# Reshaping a nanobody against a DUF1904 protein

The surface in question belongs to a DUF1904 domain-containing protein from Bacteroidales. It consists mostly of two loop segments, bordered by helix and strand, and the binder covering it is a 122-residue nanobody.

Target sequence: MPFLRFHAVEKSRLDLVGERLISEIVRTLGCPRETVVIEAIDSSFISGHEQFQAYPFVKVEYFKRPLEQQNAVAKIIFECLKEIGYPESDVYFSFLEKDCYYENGEVIK

Starting nanobody: QVQLQESGGGLVQPGGSLTLSCAASGYTSSIKLMGWFRQAPGKENEGVAAIYITGGVPTYADSVKGRFTISRDNAKDTVYLRMNSLKPEDTAIYYCASLVRVRGGGYRPDYWGQGTQVTVSS

Predicted complex (target, then binder):
Amino acid sequence: MPFLRFHAVEKSRLDLVGERLISEIVRTLGCPRETVVIEAIDSSFISGHEQFQAYPFVKVEYFKRPLEQQNAVAKIIFECLKEIGYPESDVYFSFLEKDCYYENGEVIK
Amino acid sequence: QVQLQESGGGLVQPGGSLTLSCAASGYTSSIKLMGWFRQAPGKENEGVAAIYITGGVPTYADSVKGRFTISRDNAKDTVYLRMNSLKPEDTAIYYCASLVRVRGGGYRPDYWGQGTQVTVSS
């Protein structure tokens, strides 16, 4: 169940590649299509006097996979963002732990 | 060895328009990203807009979205800021800058222009 959280990306542009993201992630991870969650996060950034928030960063959260699959997911996200007009982007991973995911109040097995 | 020169500032009435220009010279082949910053009296510098020289989606500060447009003319090594629907709050010295990437979605200025004054007043 991969969660993809996109920051500093216009939702209307992200919509243009939503189907491609799902398809390529499913092929890479072998997960069911309905388990891929893509969010456009509406964020406000507190700027420093010498910095300007200007390119996307993406948090990927899923149950840990081999590094080869992880690298492939990161590349899929980068290439999709580049195609919709974001030539630079950062991707980082956070991993779900066993016994830390609940459905309707019950831990999954 | 990069020099940036702003022009196009001036006095304009509220609701008016101005276009600022930033001409780059010197060792410009190293520049990937350009932006506009502004400093109002008594306030800190703030980022206004940024654009990749190679194209892509421009970035804007929330306070100027829908009113300002950044664009480029690579043949002239020039970046523009078209400012519409100007408000008194837009009164500031506007600086162009070349930008370098900071991990986590940020940019910081590398080379600065000298600035051009924009005054929005009745």

Every structure and binding verdict here comes from computation, and none from experiment. Residues are numbered sequentially along each chain, with no antibody numbering scheme. Each round edits the reference, meaning the best design so far, and is judged against it.

## Round 1: Y52S

The binder's Tyr52, in CDR2, rests against the target's Pro87 and Glu88 and hydrogen-bonds to the latter. Is Y52S affinity-enhancing, affinity-reducing or neutral?

Prediction: affinity-reducing. The variant has no reliable bound arrangement. Serine keeps a hydroxyl but is probably too small to cover the target's proline.

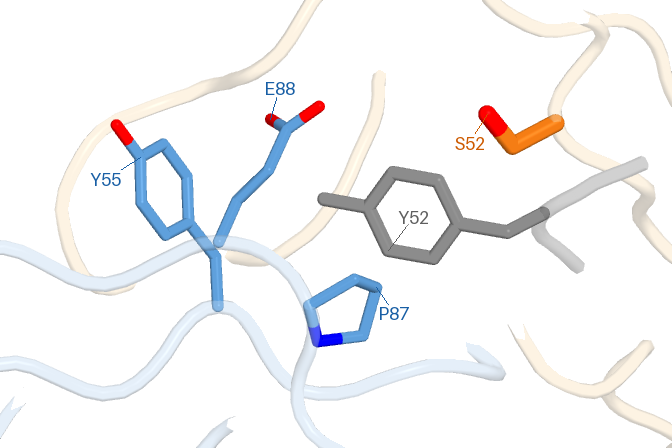
Y52S near target Tyr55, Pro87 and Glu88, with the old side chain gray, the new one orange and target residues blue. These views use one predicted model apiece and draw its polar contacts as dashes; only those that persist from model to model count as bonds in the text.

## Round 2: Y107K

In CDR3, the binder's Tyr107 pairs its backbone with that of target Phe52 and lies against Ala54 and Tyr55. Is Y107K likely to strengthen binding?

Prediction: no, it probably weakens it. The binder's placement becomes uncertain. Lysine can make the same backbone bond, so the likely loss is the broad aromatic face.

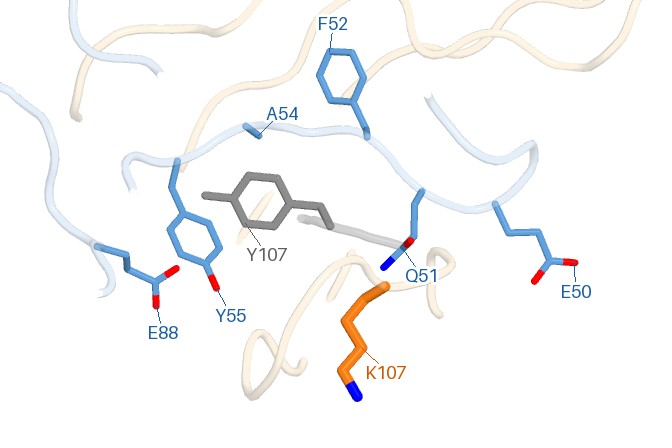
Y107K, laid onto the earlier design's pose, near target Phe52, Ala54 and Tyr55.

## Round 3: V102W

The binder's Val102, in CDR3, hydrogen-bonds through its backbone to target Tyr55. If we swap in V102W, does the binder hold on any differently?

Prediction: yes, it loses hold. No trustworthy complex emerges. A backbone contact does not explain this, though tryptophan's bulk may disturb the loop.

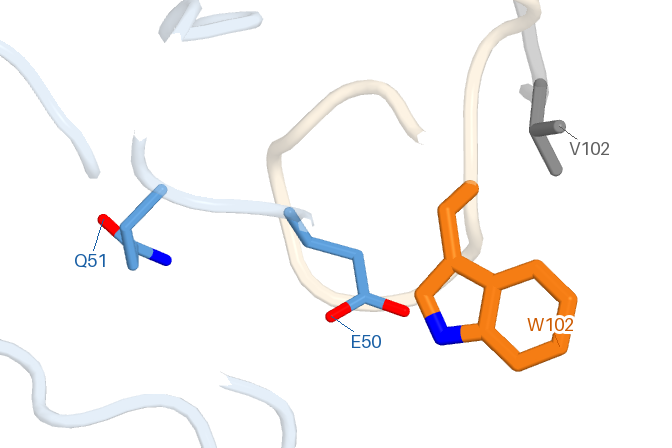
V102W near target Glu50 and Gln51.

## Round 4: Y52S/R103Y

The binder's Tyr52 again gives up the ring that meets target Pro87 and Glu88, while its Arg103 only grazes target Tyr55 and Asp90. Is binding impaired by Y52S/R103Y?

Prediction: yes, impaired, and the docking is uncertain. Y52S does this alone, so we learn only that R103Y fails to rescue it.

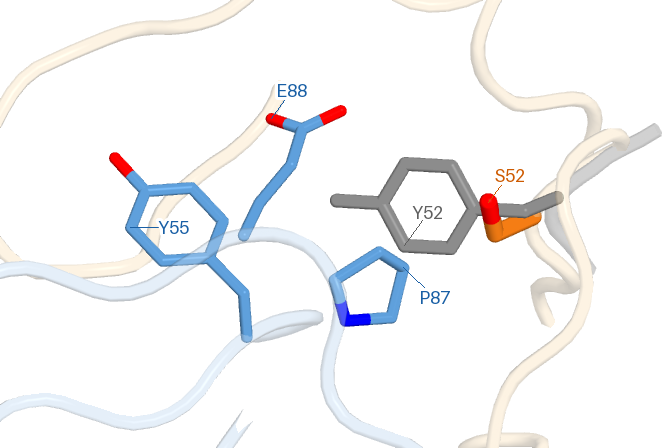
Y52S near target Tyr55, Pro87 and Glu88.

## Round 5: R101Y

The binder's Arg101, in CDR3, forms salt bridges with target Glu88 and Asp90, and both leans on and hydrogen-bonds to Tyr55. Does R101Y gain or lose affinity, and why?

Prediction: it loses affinity. The variant finds no convincing seat on the target. Neutral tyrosine cannot form salt bridges, which suggests that this acidic patch needs a positive partner.

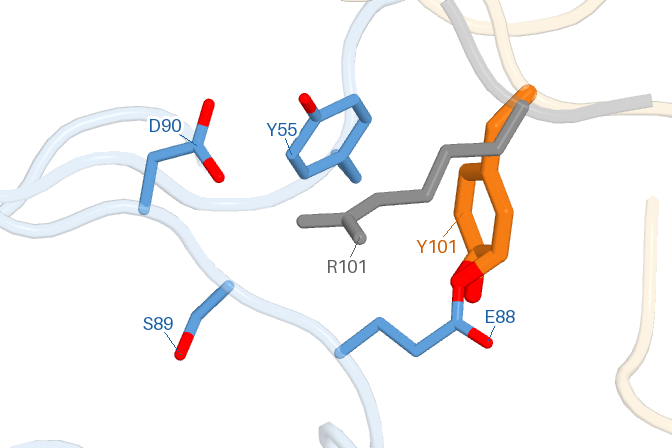
R101Y near target Tyr55, Glu88 and Asp90.

## Round 6: Y107H

We return to the binder's Tyr107, with its backbone bond to target Phe52 and its packing against Ala54 and Tyr55. Does Y107H enhance affinity, reduce it or leave it alone?

Prediction: it reduces affinity, leaving the bound position in doubt. Histidine is aromatic, but its smaller, more polar ring is apparently a poor substitute.

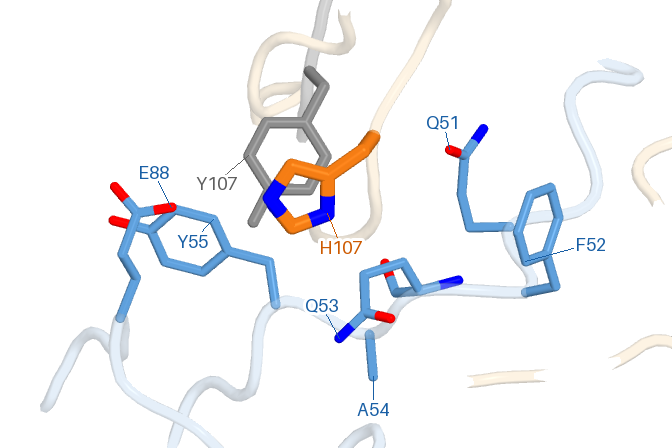
Y107H near target Phe52, Ala54, Tyr55 and Glu88.

## Round 7: L33R

The binder's Leu33, in CDR1, makes no lasting contact with the target. Is L33R likely to strengthen binding?

Prediction: yes, likely. Arg33 forms a salt bridge with target Glu88. Its length and charge seem to turn an idle position into a useful one, and L33R joins the reference.

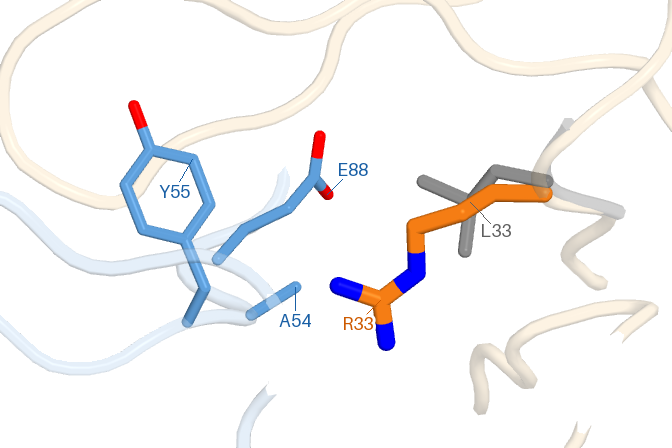
L33R near target Ala54, Tyr55 and Glu88.

## Round 8: R108S

The binder's Arg108, in CDR3, only brushes target Glu50 and Gln51. With R108S swapped in, does the grip change?

Prediction: yes, it loosens. Ser108 has no consistent target contact. Elsewhere, the binder's Arg33 loses its salt bridge to target Glu88, and its Thr59 loses both packing and a hydrogen bond with target Ala54. Arg108 may help position the binder, perhaps through attraction to Glu50.

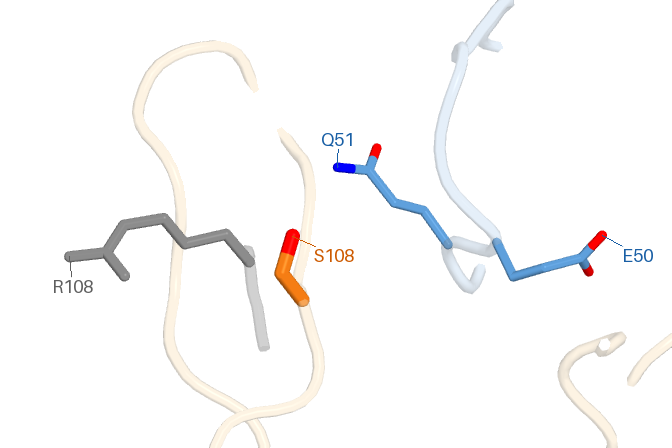
R108S near target Glu50 and Gln51.

## Round 9: R33Y

The binder's Arg33 is paired by charge with target Glu88. Is binding impaired by R33Y?

Prediction: yes, impaired. Tyr33 still reaches Glu88, lying against it and making a hydrogen bond. Since the contact survives, the missing positive charge is the likely cost.

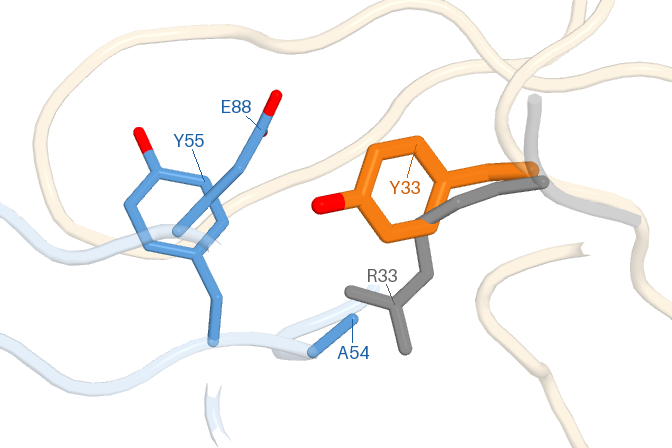
R33Y near target Ala54, Tyr55 and Glu88.

## Round 10: A50Y/R108N

The binder's Ala50, in CDR2, sits against target Phe52, and its Arg108 skims target Glu50 and Gln51. Does A50Y/R108N gain or lose affinity?

Prediction: it loses affinity. Tyr50 and Asn108 keep their predecessors' partners, but the binder's Thr59 comes away from target Phe52 and Ala54. The larger ring may crowd that area, though the pair does not let us assign blame.

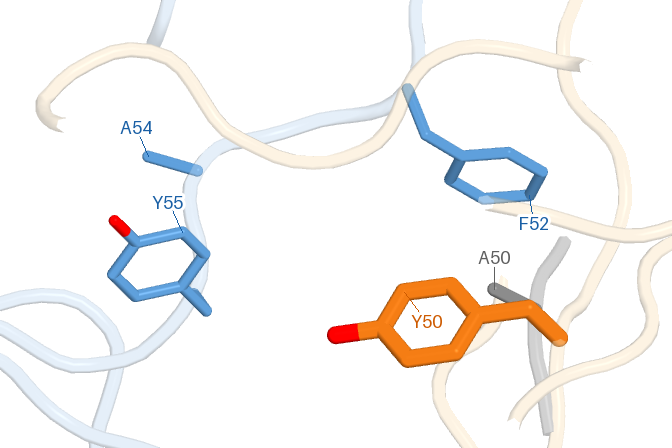
A50Y near target Phe52, Ala54 and Tyr55.

## Round 11: R108N

Now the binder's Arg108, lightly touching target Glu50 and Gln51, changes alone. How would you classify R108N: affinity-enhancing, affinity-reducing or neutral?

Prediction: affinity-reducing. The binder shifts, leaving Asn108 just within reach of target Gln53. The binder's Arg33 trades its Glu88 salt bridge for a hydrogen bond to the backbone of target Phe52, and its Thr59 leaves target Ala54. Round 10's loss therefore need not come from A50Y.

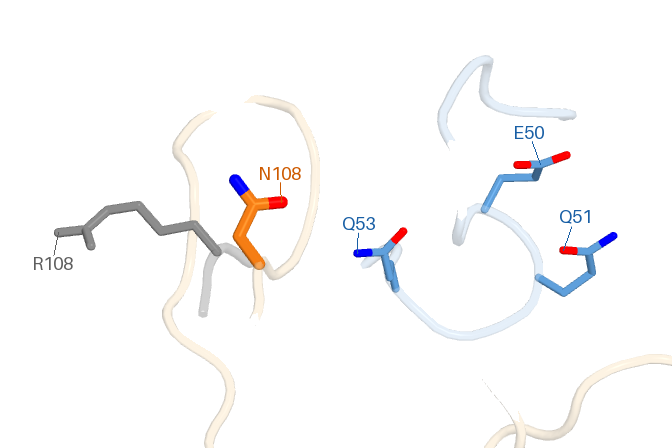
R108N near target Glu50, Gln51 and Gln53.

## Round 12: R108H

The binder's Arg108, at the fringe of target Glu50 and Gln51, becomes a ring. Is R108H likely to strengthen binding?

Prediction: no, it probably weakens it. His108 settles against target Gln51, while the binder's Thr59 and Gly104 gain hydrogen bonds to target Gln53 and Tyr55, respectively. Yet the Arg33 salt bridge and Thr59's contacts with target Ala54 vanish. Every single edit at position 108 costs that bridge, suggesting that arginine here supports it from a distance.

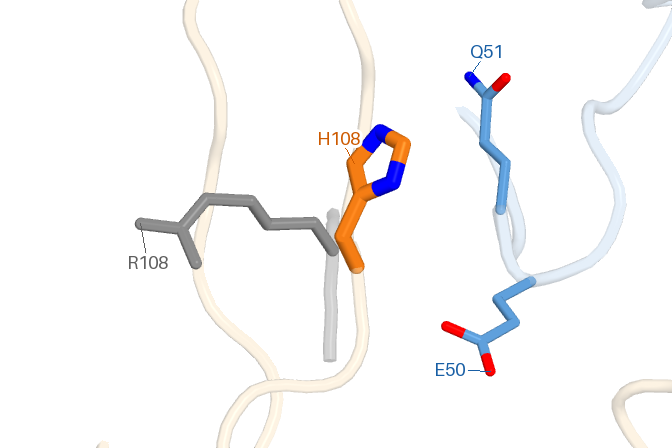
R108H near target Glu50 and Gln51.

## Round 13: Y52R/Y107V

The binder's Tyr52 covers target Pro87 and Glu88. Its Tyr107 meets target Phe52, Ala54 and Tyr55 and, in this reference, also hydrogen-bonds to Glu88. If we swap in Y52R/Y107V, does the binder hold on differently?

Prediction: yes, it holds far less well, with no dependable docking. Removing both rings probably strips away much of the packing, but their shares cannot be separated.

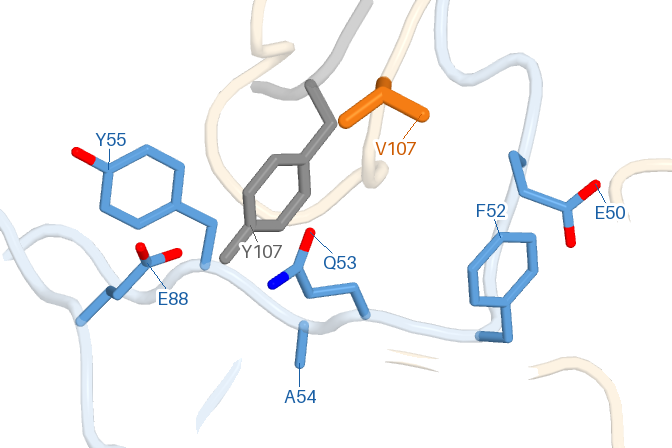
Y107V near target Phe52, Ala54, Tyr55 and Glu88.

## Round 14: V102T

The binder's Val102, whose backbone bonds to target Tyr55, becomes a polar residue of similar shape. Is binding impaired by V102T?

Prediction: yes, impaired. The backbone bond remains, but the binder's Arg33 and Arg101 both lose their salt bridges to target Glu88, and its Thr59 loses a hydrogen bond to target Ala54. With both tryptophan and threonine faring worse, a compact, nonpolar side chain may best support this loop.

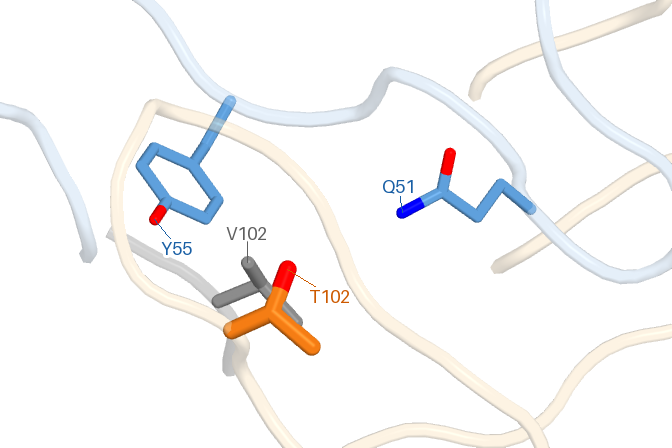
V102T near target Gln51 and Tyr55.

## Round 15: L99V/G104L

In CDR3, the binder's Leu99 has no regular target partner, while its Gly104 makes backbone hydrogen bonds to target Gln53 and Asp90. Does L99V/G104L gain or lose affinity?

Prediction: it loses a great deal, and no credible complex forms. Glycine permits close approaches and turns that leucine cannot manage, so G104L is a plausible cause, but L99V may contribute.

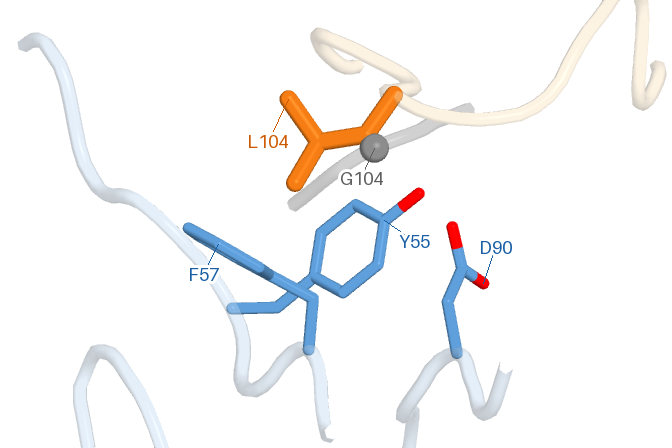
G104L near target Tyr55, Phe57 and Asp90.

## Round 16: Y52F/V102T

The binder's Tyr52 rests on target Pro87 and Glu88, and its Val102 bonds through the backbone to target Tyr55. Is Y52F/V102T affinity-enhancing, affinity-reducing or neutral?

Prediction: affinity-reducing. The binder's new Phe52 preserves the packing, and Thr102 adds a hydrogen bond to target Gln51. However, the Arg33 salt bridge and Thr59's contacts with target Ala54 disappear. V102T is unfavorable alone, so Y52F's own effect remains open.

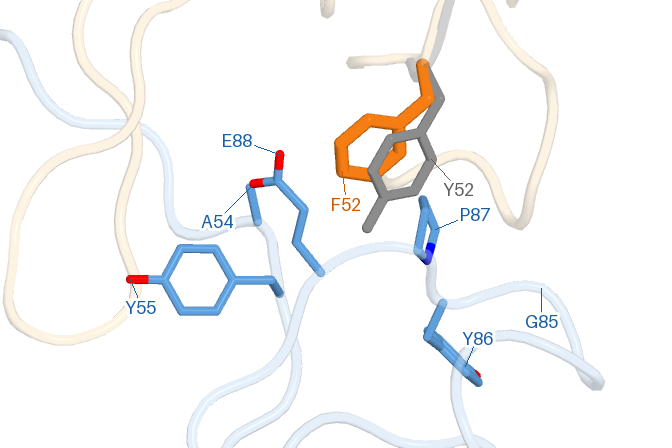
Y52F near target Tyr55, Pro87 and Glu88.

## Round 17: Y52L/G106L

The binder's Tyr52 lies over target Pro87 and Glu88, and its Gly106, in CDR3, passes lightly along target Phe52 through Tyr55. Is Y52L/G106L likely to strengthen binding?

Prediction: yes, and by a large margin. Leu52 keeps the same packing partners, and Leu106 nestles against target Gln51 and Gln53, although the binder's Gly104 loses its bond to Gln53. Leucine may supply enough nonpolar bulk at position 52 while filling unused space at 106. Neither edit is tested alone, so they share the credit, and both enter the reference.

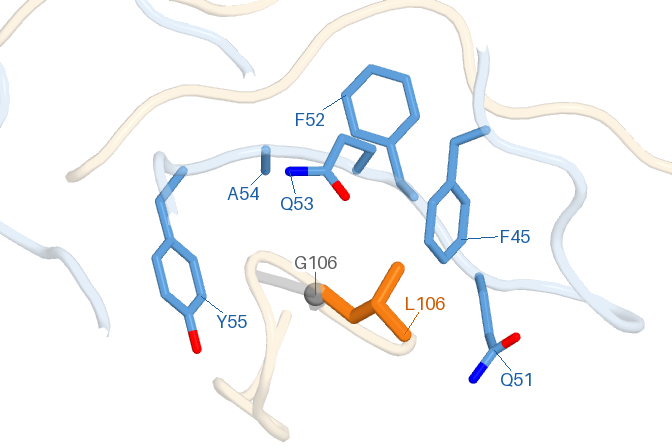
G106L near target Gln51, Phe52 and Gln53.

## Round 18: T59A

The binder's Thr59, in CDR2, touches target Phe52 and Ala54 and hydrogen-bonds to the backbone of Ala54. If we swap in T59A, does the binder hold on any differently?

Prediction: yes, it holds on better. Ala59 keeps both packing contacts without the hydrogen bond. The contacts do not explain the gain, though a smaller nonpolar group may fit more comfortably. The earlier losses of that bond evidently need not have caused those setbacks. T59A is kept.

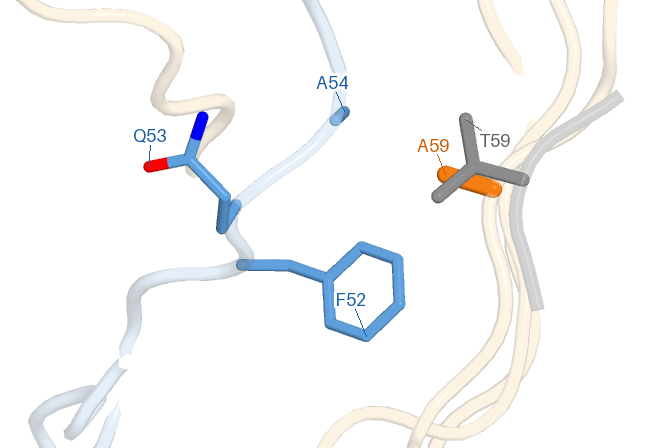
T59A near target Phe52, Gln53 and Ala54.

## What this target wants

The best design carries L33R/Y52L/T59A/G106L. It is predicted to bind far better than the starting nanobody, and its interface is modelled with confidence.

Final nanobody: QVQLQESGGGLVQPGGSLTLSCAASGYTSSIKRMGWFRQAPGKENEGVAAILITGGVPAYADSVKGRFTISRDNAKDTVYLRMNSLKPEDTAIYYCASLVRVRGGLYRPDYWGQGTQVTVSS

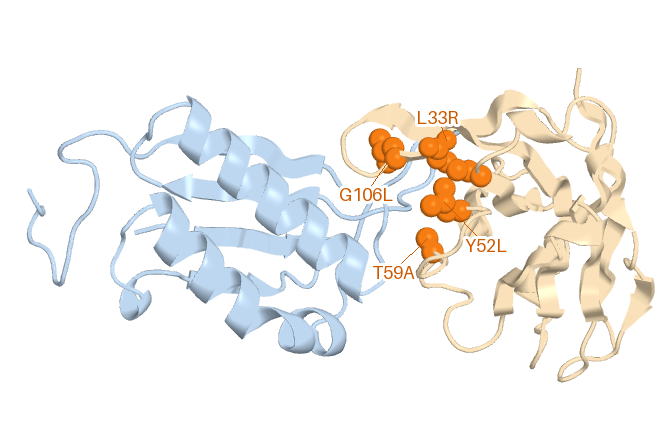
The whole final complex, with the target pale blue, the binder pale orange and the side chains that differ from the start as orange spheres.

The predictions favor positive charge facing the target's acidic residues. In the final model, the binder's Arg33 pairs with target Glu88 and its Arg101 with target Asp90. They also favor keeping the binder's Arg108, despite its faint direct contact.

Along target Phe52 through Tyr55, they favor a CDR3 that bonds through its backbone, with Val102, Gly104 and Gly105 retained and the large ring of Tyr107 beside them. The binder's Leu106 adds packing against target Gln53 and is favored together with its Leu52, which covers target Pro87 and Glu88. Small alanines at binder positions 50 and 59 suit target Phe52. The binder's Val57, against target Arg13, Gly85 and Tyr86, and its Pro109, against target Glu50, complete the interface but are untested.

The predictions argue against removing the binder's charges at 33, 101 or 108, shrinking position 52 to serine, replacing Tyr107, or making position 102 bulky or polar. Bulk at 104 is also suspect. Above all, they favor judging the whole interface, because a new local contact can come at the price of a salt bridge elsewhere.